A glycine lies partway along one helix of this binding site, and its lack of a side chain leaves a shallow dip among larger neighbours. The target is an aminoglycoside phosphotransferase domain-containing protein from Micrococcales, possibly a single domain of it, and the binder is a helical miniprotein of 70 residues.

Target: MDEEVLAGGNSSTIVRVGDTVHRPAGPWTPAVHQLLTTLRAAGVTEVPEPFGLDEQGREVLSYIPGIVGNYPMPSWIWSPTILHEAGSLLRRVHDADAPLAHRSAAWQLPAHEPIEVVRLNDVAPYNMVFQDGHSTGLIDVEMVSPGPRIWDLARRVRP

Starting binder: SKKEAAKKIFKRMVENFIKKHPEQRKEALELYENVMEIEFFKELLKRVVGFAVAFSGDEELYKEYERKVL

The two are predicted to dock like this:
Amino acid sequence: MDEEVLAGGNSSTIVRVGDTVHRPAGPWTPAVHQLLTTLRAAGVTEVPEPFGLDEQGREVLSYIPGIVGNYPMPSWIWSPTILHEAGSLLRRVHDADAPLAHRSAAWQLPAHEPIEVVRLNDVAPYNMVFQDGHSTGLIDVEMVSPGPRIWDLARRVRP
Amino acid sequence: SKKEAAKKIFKRMVENFIKKHPEQRKEALELYENVMEIEFFKELLKRVVGFAVAFSGDEELYKEYERKVL
């Protein structure tokens, strides 16, 4: 058995198997996988690649190597380079996902007017991956929903 | 000062956003107020403005931010 448990507890189990991560799926998983596929096809390769469900019904995503921005946050996470890359990445995500914002889908969170993009809703360092002083990944893309792009910015700037 | 330059750049970013998206004026003004509430922590304010200007996609405004804030 080549599974490595990444998170503990009986309420949820997240495991890594080689180059993939397996975690619980929900009714929103097909919409999220379409989102991830759309983003990657548009050149946003900082998000995981979806591989569907495993035989246990868990969603299968590519593993993104690097350092997650967990607390306590190291000071380099606030560098001008990282902040520039992260802001630009969020814009690229929104530009690429905008065509999906009006499609009927089972998103986990409610939509809010005006509907412009599929918002990430939880843009925070603990959902980002860093490598060699750069923003290289967005992880835990799940609680997304259609709405105005500026809300992802407003959420990010709150302490 | 670099703090005041960051504030002016952010104000312009918000004004430009409102011109392009007038139906989102209320949300944009709320963002403006939220960012201005962090002025006590001047280093945090400068960094937040950099992220916001990068997100806006306005390359000329980001170059101004580099010159005047960084």
């Amino acid at each position: 058995m080549d599974e490595e448990v990444l998170a503990g507890g009986n309420s949820s189990t997240i495991v890594r198997v080689g180059d993939t991560v397996h975690r619980p799926a929900g009714p929103w998983t097909p919409a999220v996988h379409q989102l991830l596929t759309t983003l990657r096809a548009a050149g946003v390769t900082e998000v995981p690649e979806p591989f569907g469900l495993d035989e246990q019904g868990r969603e299968v995503l590519s593993y993104i190597p690097g350092i997650v921005g967990n607390y306590p946050m190291p000071s380099w996470i606030w560098s001008p380079t990282i902040l520039h890359e992260a802001g630009s990445l969020l814009r690229r995500v929104h530009d690429a996902d905008a065509p999906l914002a009006h499609r009927s889908a089972a998103w986990q969170l409610p939509a809010h007017e005006p509907i412009e993009v599929v918002r990430l809703n939880d843009v925070a360092p603990y959902n980002m991956v860093f490598q060699d002083g750069h923003s290289t990944g967005l992880i835990d893309v799940e609680m997304v929903s259609p709405g105005p792009r500026i809300w992802d910015l407003a959420r990010r700037v709150r302490p | 000062s670099k703090k005041e330059a960051a504030k002016k750049i952010f104000k312009r970013m918000v004004e430009n956003f409102i011109k392009k998206h007038p139906e989102q004026r209320k949300e944009a003004l709320e963002l403006y107020e939220n960012v201005m509430e962090i002025e006590f922590f001047k280093e945090l304010l400068k960094r937040v403005v950099g992220f916001a200007v990068a997100f806006s996609g306005d390359e000329e405004l980001y170059k101004e931010y580099e010159r005047k804030v960084l």

The glycine is the target's Gly87. The binder's third helix lies across it with Phe51, Ala54 and Phe55, while Phe17 and Leu31, from the first two helices, meet the target's Ile150. Each variant is built on the best design so far, the incumbent, and compared with it. All structures here are computed, and every shift in binding reflects a model's assessment of the interface, not a measurement.

## Variant 1: position 56

With S56Y, computed binding goes down. In the starting binder, the backbone of Ser56 forms a hydrogen bond with the target's Arg91. Tyrosine has the same backbone, so the difficulty may be fitting a large ring at this edge of the site. The model cannot place the variant reliably, which leaves its contacts unknown. The starting design remains the incumbent.

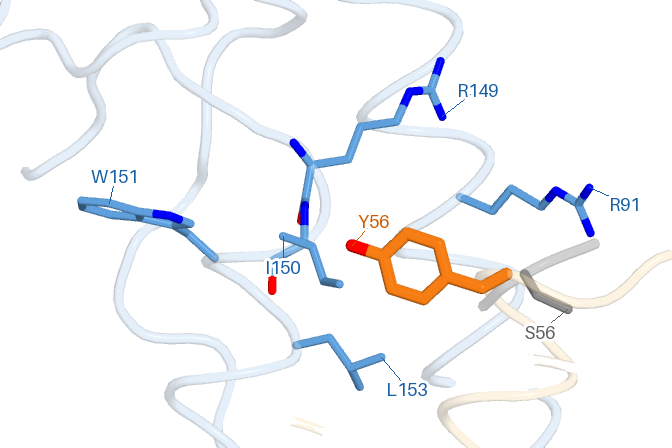
S56Y near the target's Arg91, Arg149 and Ile150, with the old side chain in gray, the new one in orange and target residues in blue. Throughout, dashed lines are the polar contacts of just the one model drawn; the description keeps to bonds found in a majority of the models.

## Variant 2: positions 34 and 42

N34Q+K42N brings a large increase in predicted affinity. The binder's Asn34 grazes the target's Arg158, and the longer Gln34 grazes Ala154 instead. Position 42 has no lasting contact as either lysine or asparagine.

The clearer differences lie elsewhere. The binder's Phe17 and His21 now rest against the target's Arg149, and its Gln24 moves from the target's Pro114 to Pro148. This suggests that the first helix and the following loop seat better, although the local contacts do not say why, or which change is responsible. Both are carried forward in the new incumbent.

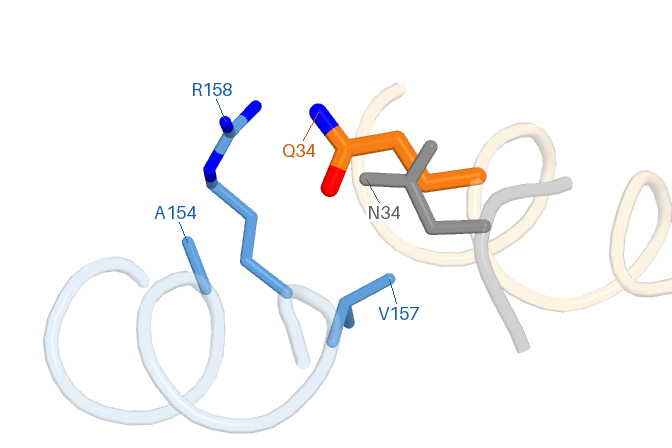
N34Q beside the target's Ala154, Val157 and Arg158.

## Variant 3: positions 21, 28, 56 and 59

Computed binding falls steeply with H21Y+A28F+S56E+E59H. In the incumbent, His21 hydrogen-bonds to the target's Glu116 and lies against Arg149, while the binder's Glu59 hydrogen-bonds to the target's His84. The binder's Ala28 and Ser56 only brush the target's Ile150 and Arg91, respectively.

The variant replaces two hydrogen-bonding partners and enlarges two small residues. Any of these changes could be costly, and no dependable pose emerges to distinguish them. None is kept.

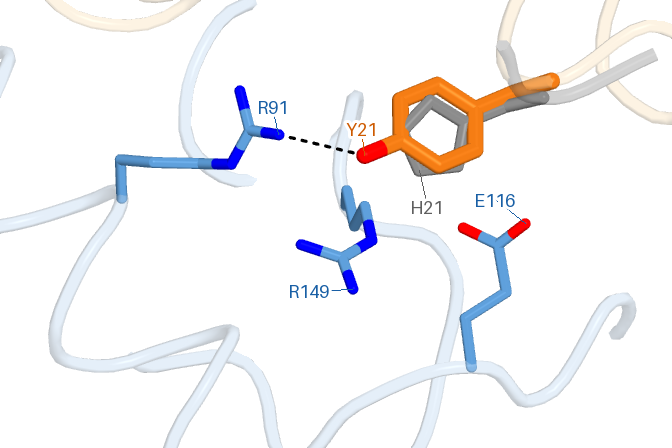
H21Y with the target's Arg91, Glu116 and Arg149.

## Variant 4: positions 13, 54, 55 and 59

M13K+A54P+F55Y+E59A lowers predicted affinity sharply. The binder's Tyr55 retains most of the phenylalanine's packing, including the target's Gly87, Leu90 and Arg91, and forms hydrogen bonds to His94 and Arg149. The binder's Pro54 still covers the target's His84 and Gly87, but proline lacks a backbone NH and tends to strain a helix.

On the binder, Ala59 gives up the bond to the target's His84, and Lys13 loses a faint touch on the target's Leu153. The contacts gained in variant 2 also vanish. New hydrogen bonds evidently do not rescue this combination, which is dropped.

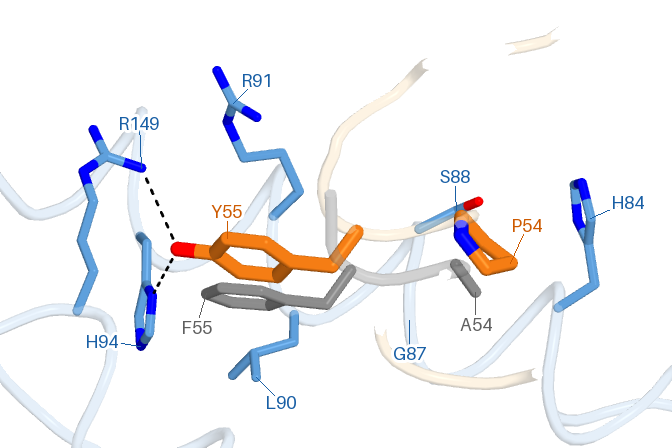
F55Y and A54P facing the target's His84, Gly87, Arg91, His94 and Arg149.

## Variant 5: positions 46 and 51

For K46M+F51A, the drop in computed binding is large. The binder's Lys46 only just reaches the target's Leu83, whereas its Phe51 spreads over Ala86, Gly87, Leu90, Val123 and Leu153. A methyl group cannot cover that nonpolar patch, so losing the ring is the likelier cause, though it is not tested alone. The variant has no trustworthy pose, and the incumbent stands.

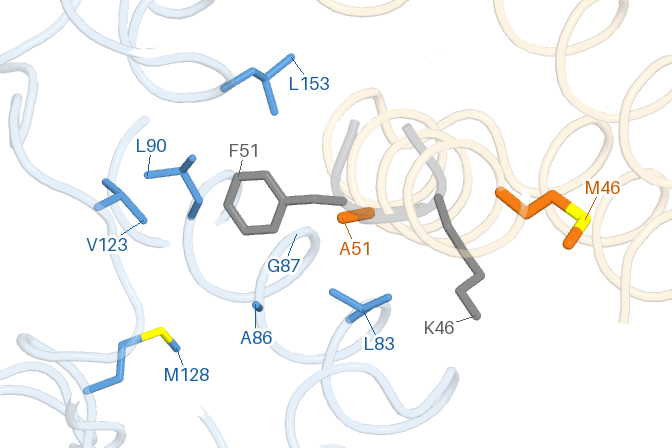
F51A and K46M near the target's Leu83, Ala86, Gly87, Leu90 and Leu153.

## Variant 6: position 46

Predicted affinity increases with K46F. The binder's Phe46 makes no lasting contact with the target, not even the lysine's light touch on Leu83, and its Glu27 comes away from the target's Pro114. These contacts do not explain the gain. An indirect effect on the binder's own packing or charge is possible. The variant becomes the incumbent.

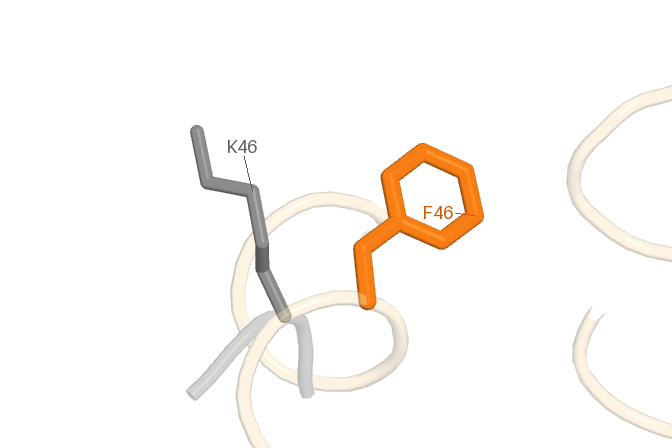
K46F, with no target residue close enough to be drawn.

## Variant 7: position 24

Q24D sends computed binding far down. The binder's Gln24 hydrogen-bonds to the target's Glu116 and to the backbone of Arg149 and Ile150, while resting on Pro148. Its amide can both donate and accept hydrogen bonds, which suits this mixed setting.

Aspartate is shorter and normally only accepts. It loses these interactions and sets a negative charge near the target's Glu116. The binder's His21 also loses its bond to that glutamate, and its Ala52 leaves the target's Leu153. This single change suggests that reach and neutral amide chemistry matter here, and Gln24 stays.

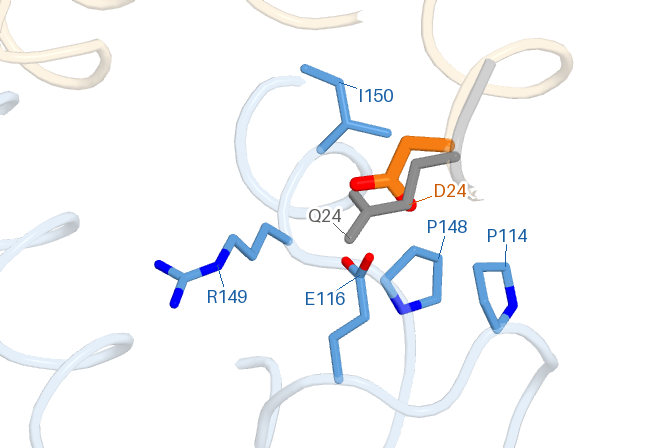
Q24D among the target's Glu116, Pro148, Arg149 and Ile150.

## Variant 8: positions 51 and 54

Predicted affinity decreases greatly under F51A+A54V. Phe51 and Ala54 of the incumbent both cover the target's Gly87, with the ring extending to Leu90 and Leu153 and the alanine to His84. The variant removes the ring and puts a branched side chain where the helices come close, and its placement becomes uncertain.

Both variants containing F51A fare badly, consistent with a need for the ring, but each carries a second change. The incumbent is retained.

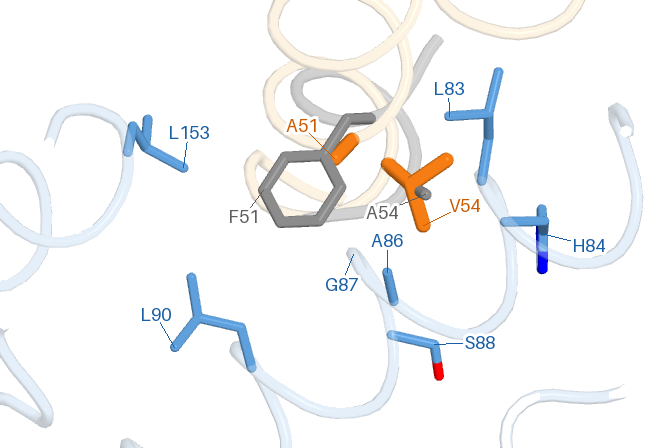
F51A and A54V opposite the target's His84, Gly87, Leu90 and Leu153.

## Variant 9: position 31

L31G causes a steep decline in computed binding. The binder's Leu31 nestles against the target's Ile150, Leu153 and Ala154, a natural match for an aliphatic side chain. Glycine offers that surface nothing and also favors helices poorly. Lost packing, a looser second helix or both could explain why the model finds no convincing pose. Leucine is kept.

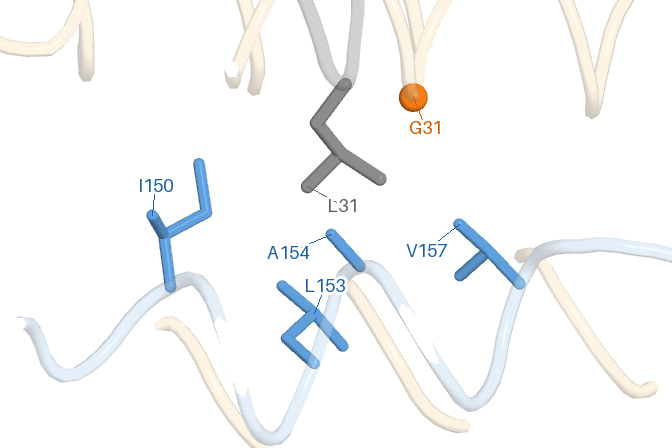
L31G against the target's Ile150, Leu153, Ala154 and Val157.

## Variant 10: position 46 again

With F46R, predicted affinity decreases by a wide margin. Neither side chain holds a contact with the target, yet the binder's His21 loses both Glu116 and Arg149 of the target. The binder's Gln34 picks up the target's Val157, and its Glu23 moves away from the like charge of Glu116, without making up the loss.

Phenylalanine outperforms both lysine and arginine here, suggesting a preference for a nonpolar residue over a positive one. The contacts reveal no direct mechanism. Phe46 remains.

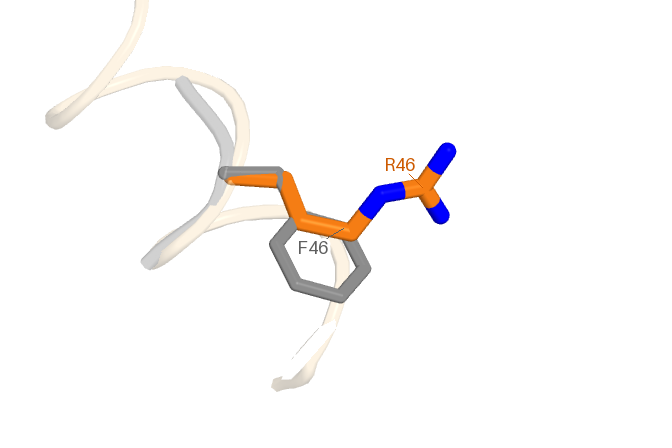
F46R, with no target residue near enough to appear.

## Variant 11: positions 17 and 54

Computed binding goes down heavily with F17N+A54W. In the incumbent, Phe17 lies on the target's Arg149 and Ile150, and Ala54 fits against His84 and Gly87. Asparagine offers much less nonpolar surface, while tryptophan probably needs more room than the dip provides. The complex is too uncertain to show which matters more, and both changes are discarded.

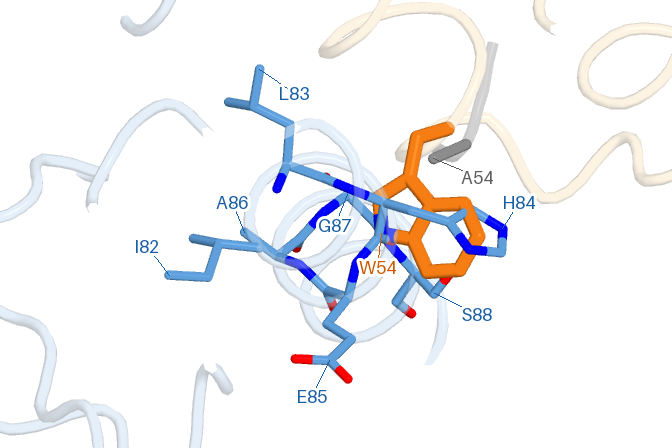
A54W, laid onto the earlier design's pose, beside the target's Leu83, His84, Gly87 and Ser88.

## Variant 12: positions 35, 47, 52 and 62

V35T+R47M+A52K+Y62H produces a large fall in predicted affinity. The incumbent's Arg47 leans on the target's Trp78 and Leu83, its Ala52 on Leu153 and its Tyr62 on His84, while its Val35 skims the target's Val157.

A long, charged lysine beside a nonpolar leucine is one plausible problem, and the smaller ring at binder position 62 is another. Without a credible pose these remain guesses. The incumbent is unchanged.

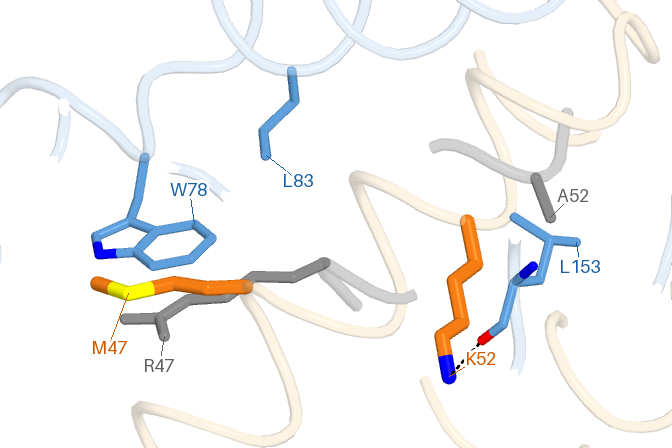
R47M and A52K near the target's Trp78, Leu83 and Leu153.

## Variant 13: positions 1, 27, 37 and 62

Computed binding goes up with S1M+E27Q+E37K+Y62W. The binder's Trp62 keeps the tyrosine's contact with the target's His84 and extends to Pro80 and Leu83. Its Gln27 still meets the target's Trp151 but trades Ile150 for Pro114. Binder positions 1 and 37 have no lasting target contact before or after.

The broader ring may cover the helix better, and removing a negative charge may help near the target's Glu113 and Glu116. Neither effect is isolated, and all four changes pass into the new incumbent.

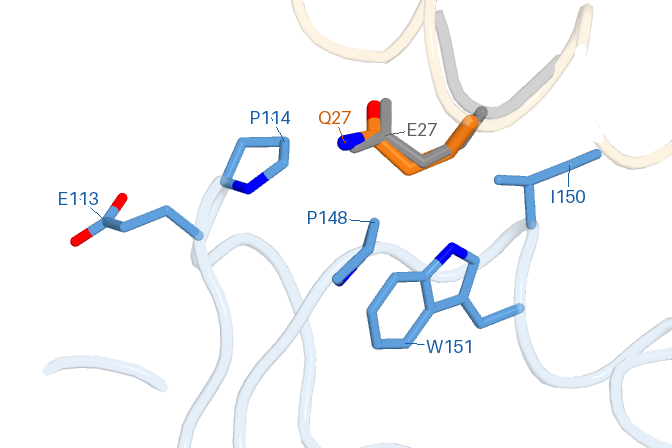
E27Q beside the target's Glu113, Pro114, Ile150 and Trp151.

## Variant 14: positions 21, 44, 54 and 70

H21E+L44Y+A54V+L70R greatly reduces predicted affinity. At binder position 21, a hydrogen bond to the target's Glu116 gives way to neighbouring like charges, and packing on Arg149 disappears. The binder's Val54 adds contact with the target's Ser88 and a backbone bond to Arg91, but Phe55 lifts off Gly87, perhaps because valine props the helices apart.

The binder's Tyr44 meets the target's Pro159 in place of Arg158, its Arg70 stays on Pro80, and its Gln27 gains Pro148. Repulsion and crowding are both plausible causes, and the variant is set aside.

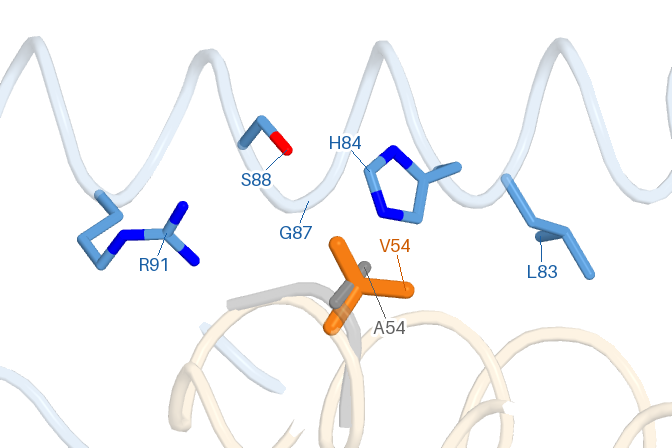
A54V facing the target's His84, Gly87, Ser88 and Arg91.

## Variant 15: positions 17 and 55

Under F17D+F55L, computed binding is much weaker. The binder's Asp17 scarcely reaches the target's Ile150 and no longer rests on Arg149, despite its opposite charge. The binder's Leu55 holds the target's Leu90, Arg91 and Leu153 but loses Gly87, His94 and Arg149.

The binder's His21 and Gln24 also let go of that arginine, with Gln24 slipping from the target's Pro148 to Pro114. The two rings appear to help seat this region, though their shares cannot be separated. Both phenylalanines stay.

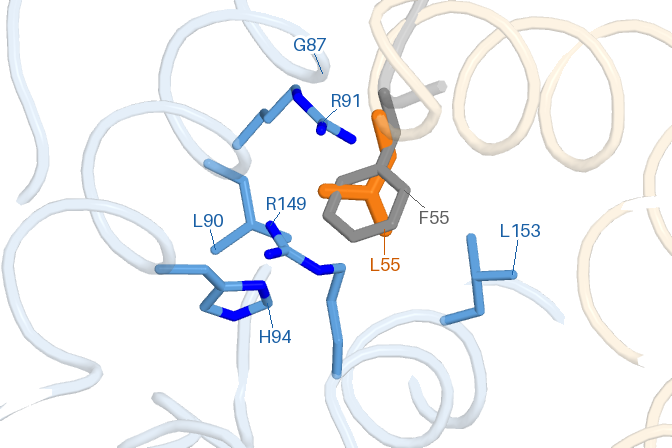
F55L among the target's Gly87, Leu90, Arg91, His94, Arg149 and Leu153.

## Variant 16: positions 47 and 62

Predicted affinity decreases sharply with R47V+W62L. The binder's Val47 still touches the target's Trp78 and adds Pro125, while its Leu62 retains His84 but loses Pro80 and Leu83. Farther away, the binder's Phe17 and His21 leave the target's Arg149, the bond from His21 to Glu116 breaks, and the binder's Gln24 picks up Pro114.

Shrinking both side chains may let the whole binder shift, though either change could dominate. Neither is adopted.

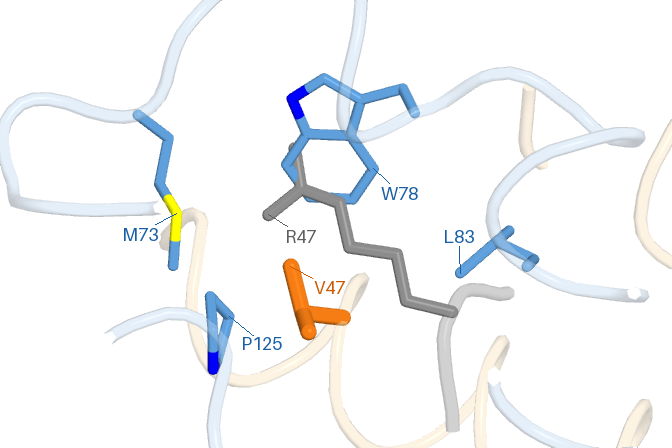
R47V near the target's Trp78, Leu83 and Pro125.

## What the target favors

The best design overall is variant 13, which differs from the start by S1M+E27Q+N34Q+E37K+K42N+K46F+Y62W. Its predicted affinity is far higher than the starting binder's, and its interface is modelled with confidence.

Final binder: MKKEAAKKIFKRMVENFIKKHPEQRKQALELYEQVMKIEFFNELLFRVVGFAVAFSGDEELWKEYERKVL

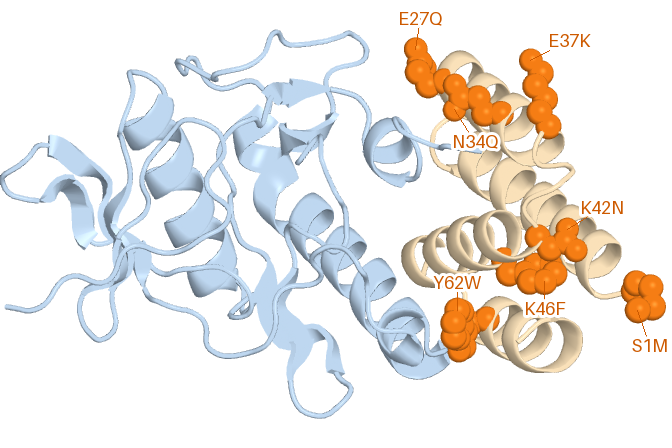
The final complex, with the target in pale blue, the binder in pale orange and side chains that differ from the start as orange spheres.

The predictions favor a nonpolar core with matched polar groups at its edge. Single changes give the firmest evidence. Binder position 31 is best served by an aliphatic side chain such as leucine against the target's Ile150, Leu153 and Ala154. Position 24 favors glutamine, whose amide links the target's Glu116 with the backbone of Arg149 and Ile150. Position 46 prefers phenylalanine despite lying off the interface.

Combined changes suggest the rest. Binder Phe51 and Phe55 cover the target's Gly87, Leu90 and Leu153, with a small Ala54 alongside. Binder Phe17 and His21 hold the target's Arg149, and the histidine also bonds to Glu116. Toward the other end, binder Arg47 rests on the target's Trp78, Glu59 bonds to His84, and the broad ring of Trp62 spans Pro80, Leu83 and His84.

The predictions argue against acidic binder residues at 21 or 24, positive charge at 46, glycine at 31 and tyrosine at 56. With less certainty, they also discourage shrinking the interface rings or placing proline or a bulkier side chain at 54, opposite the target's glycine.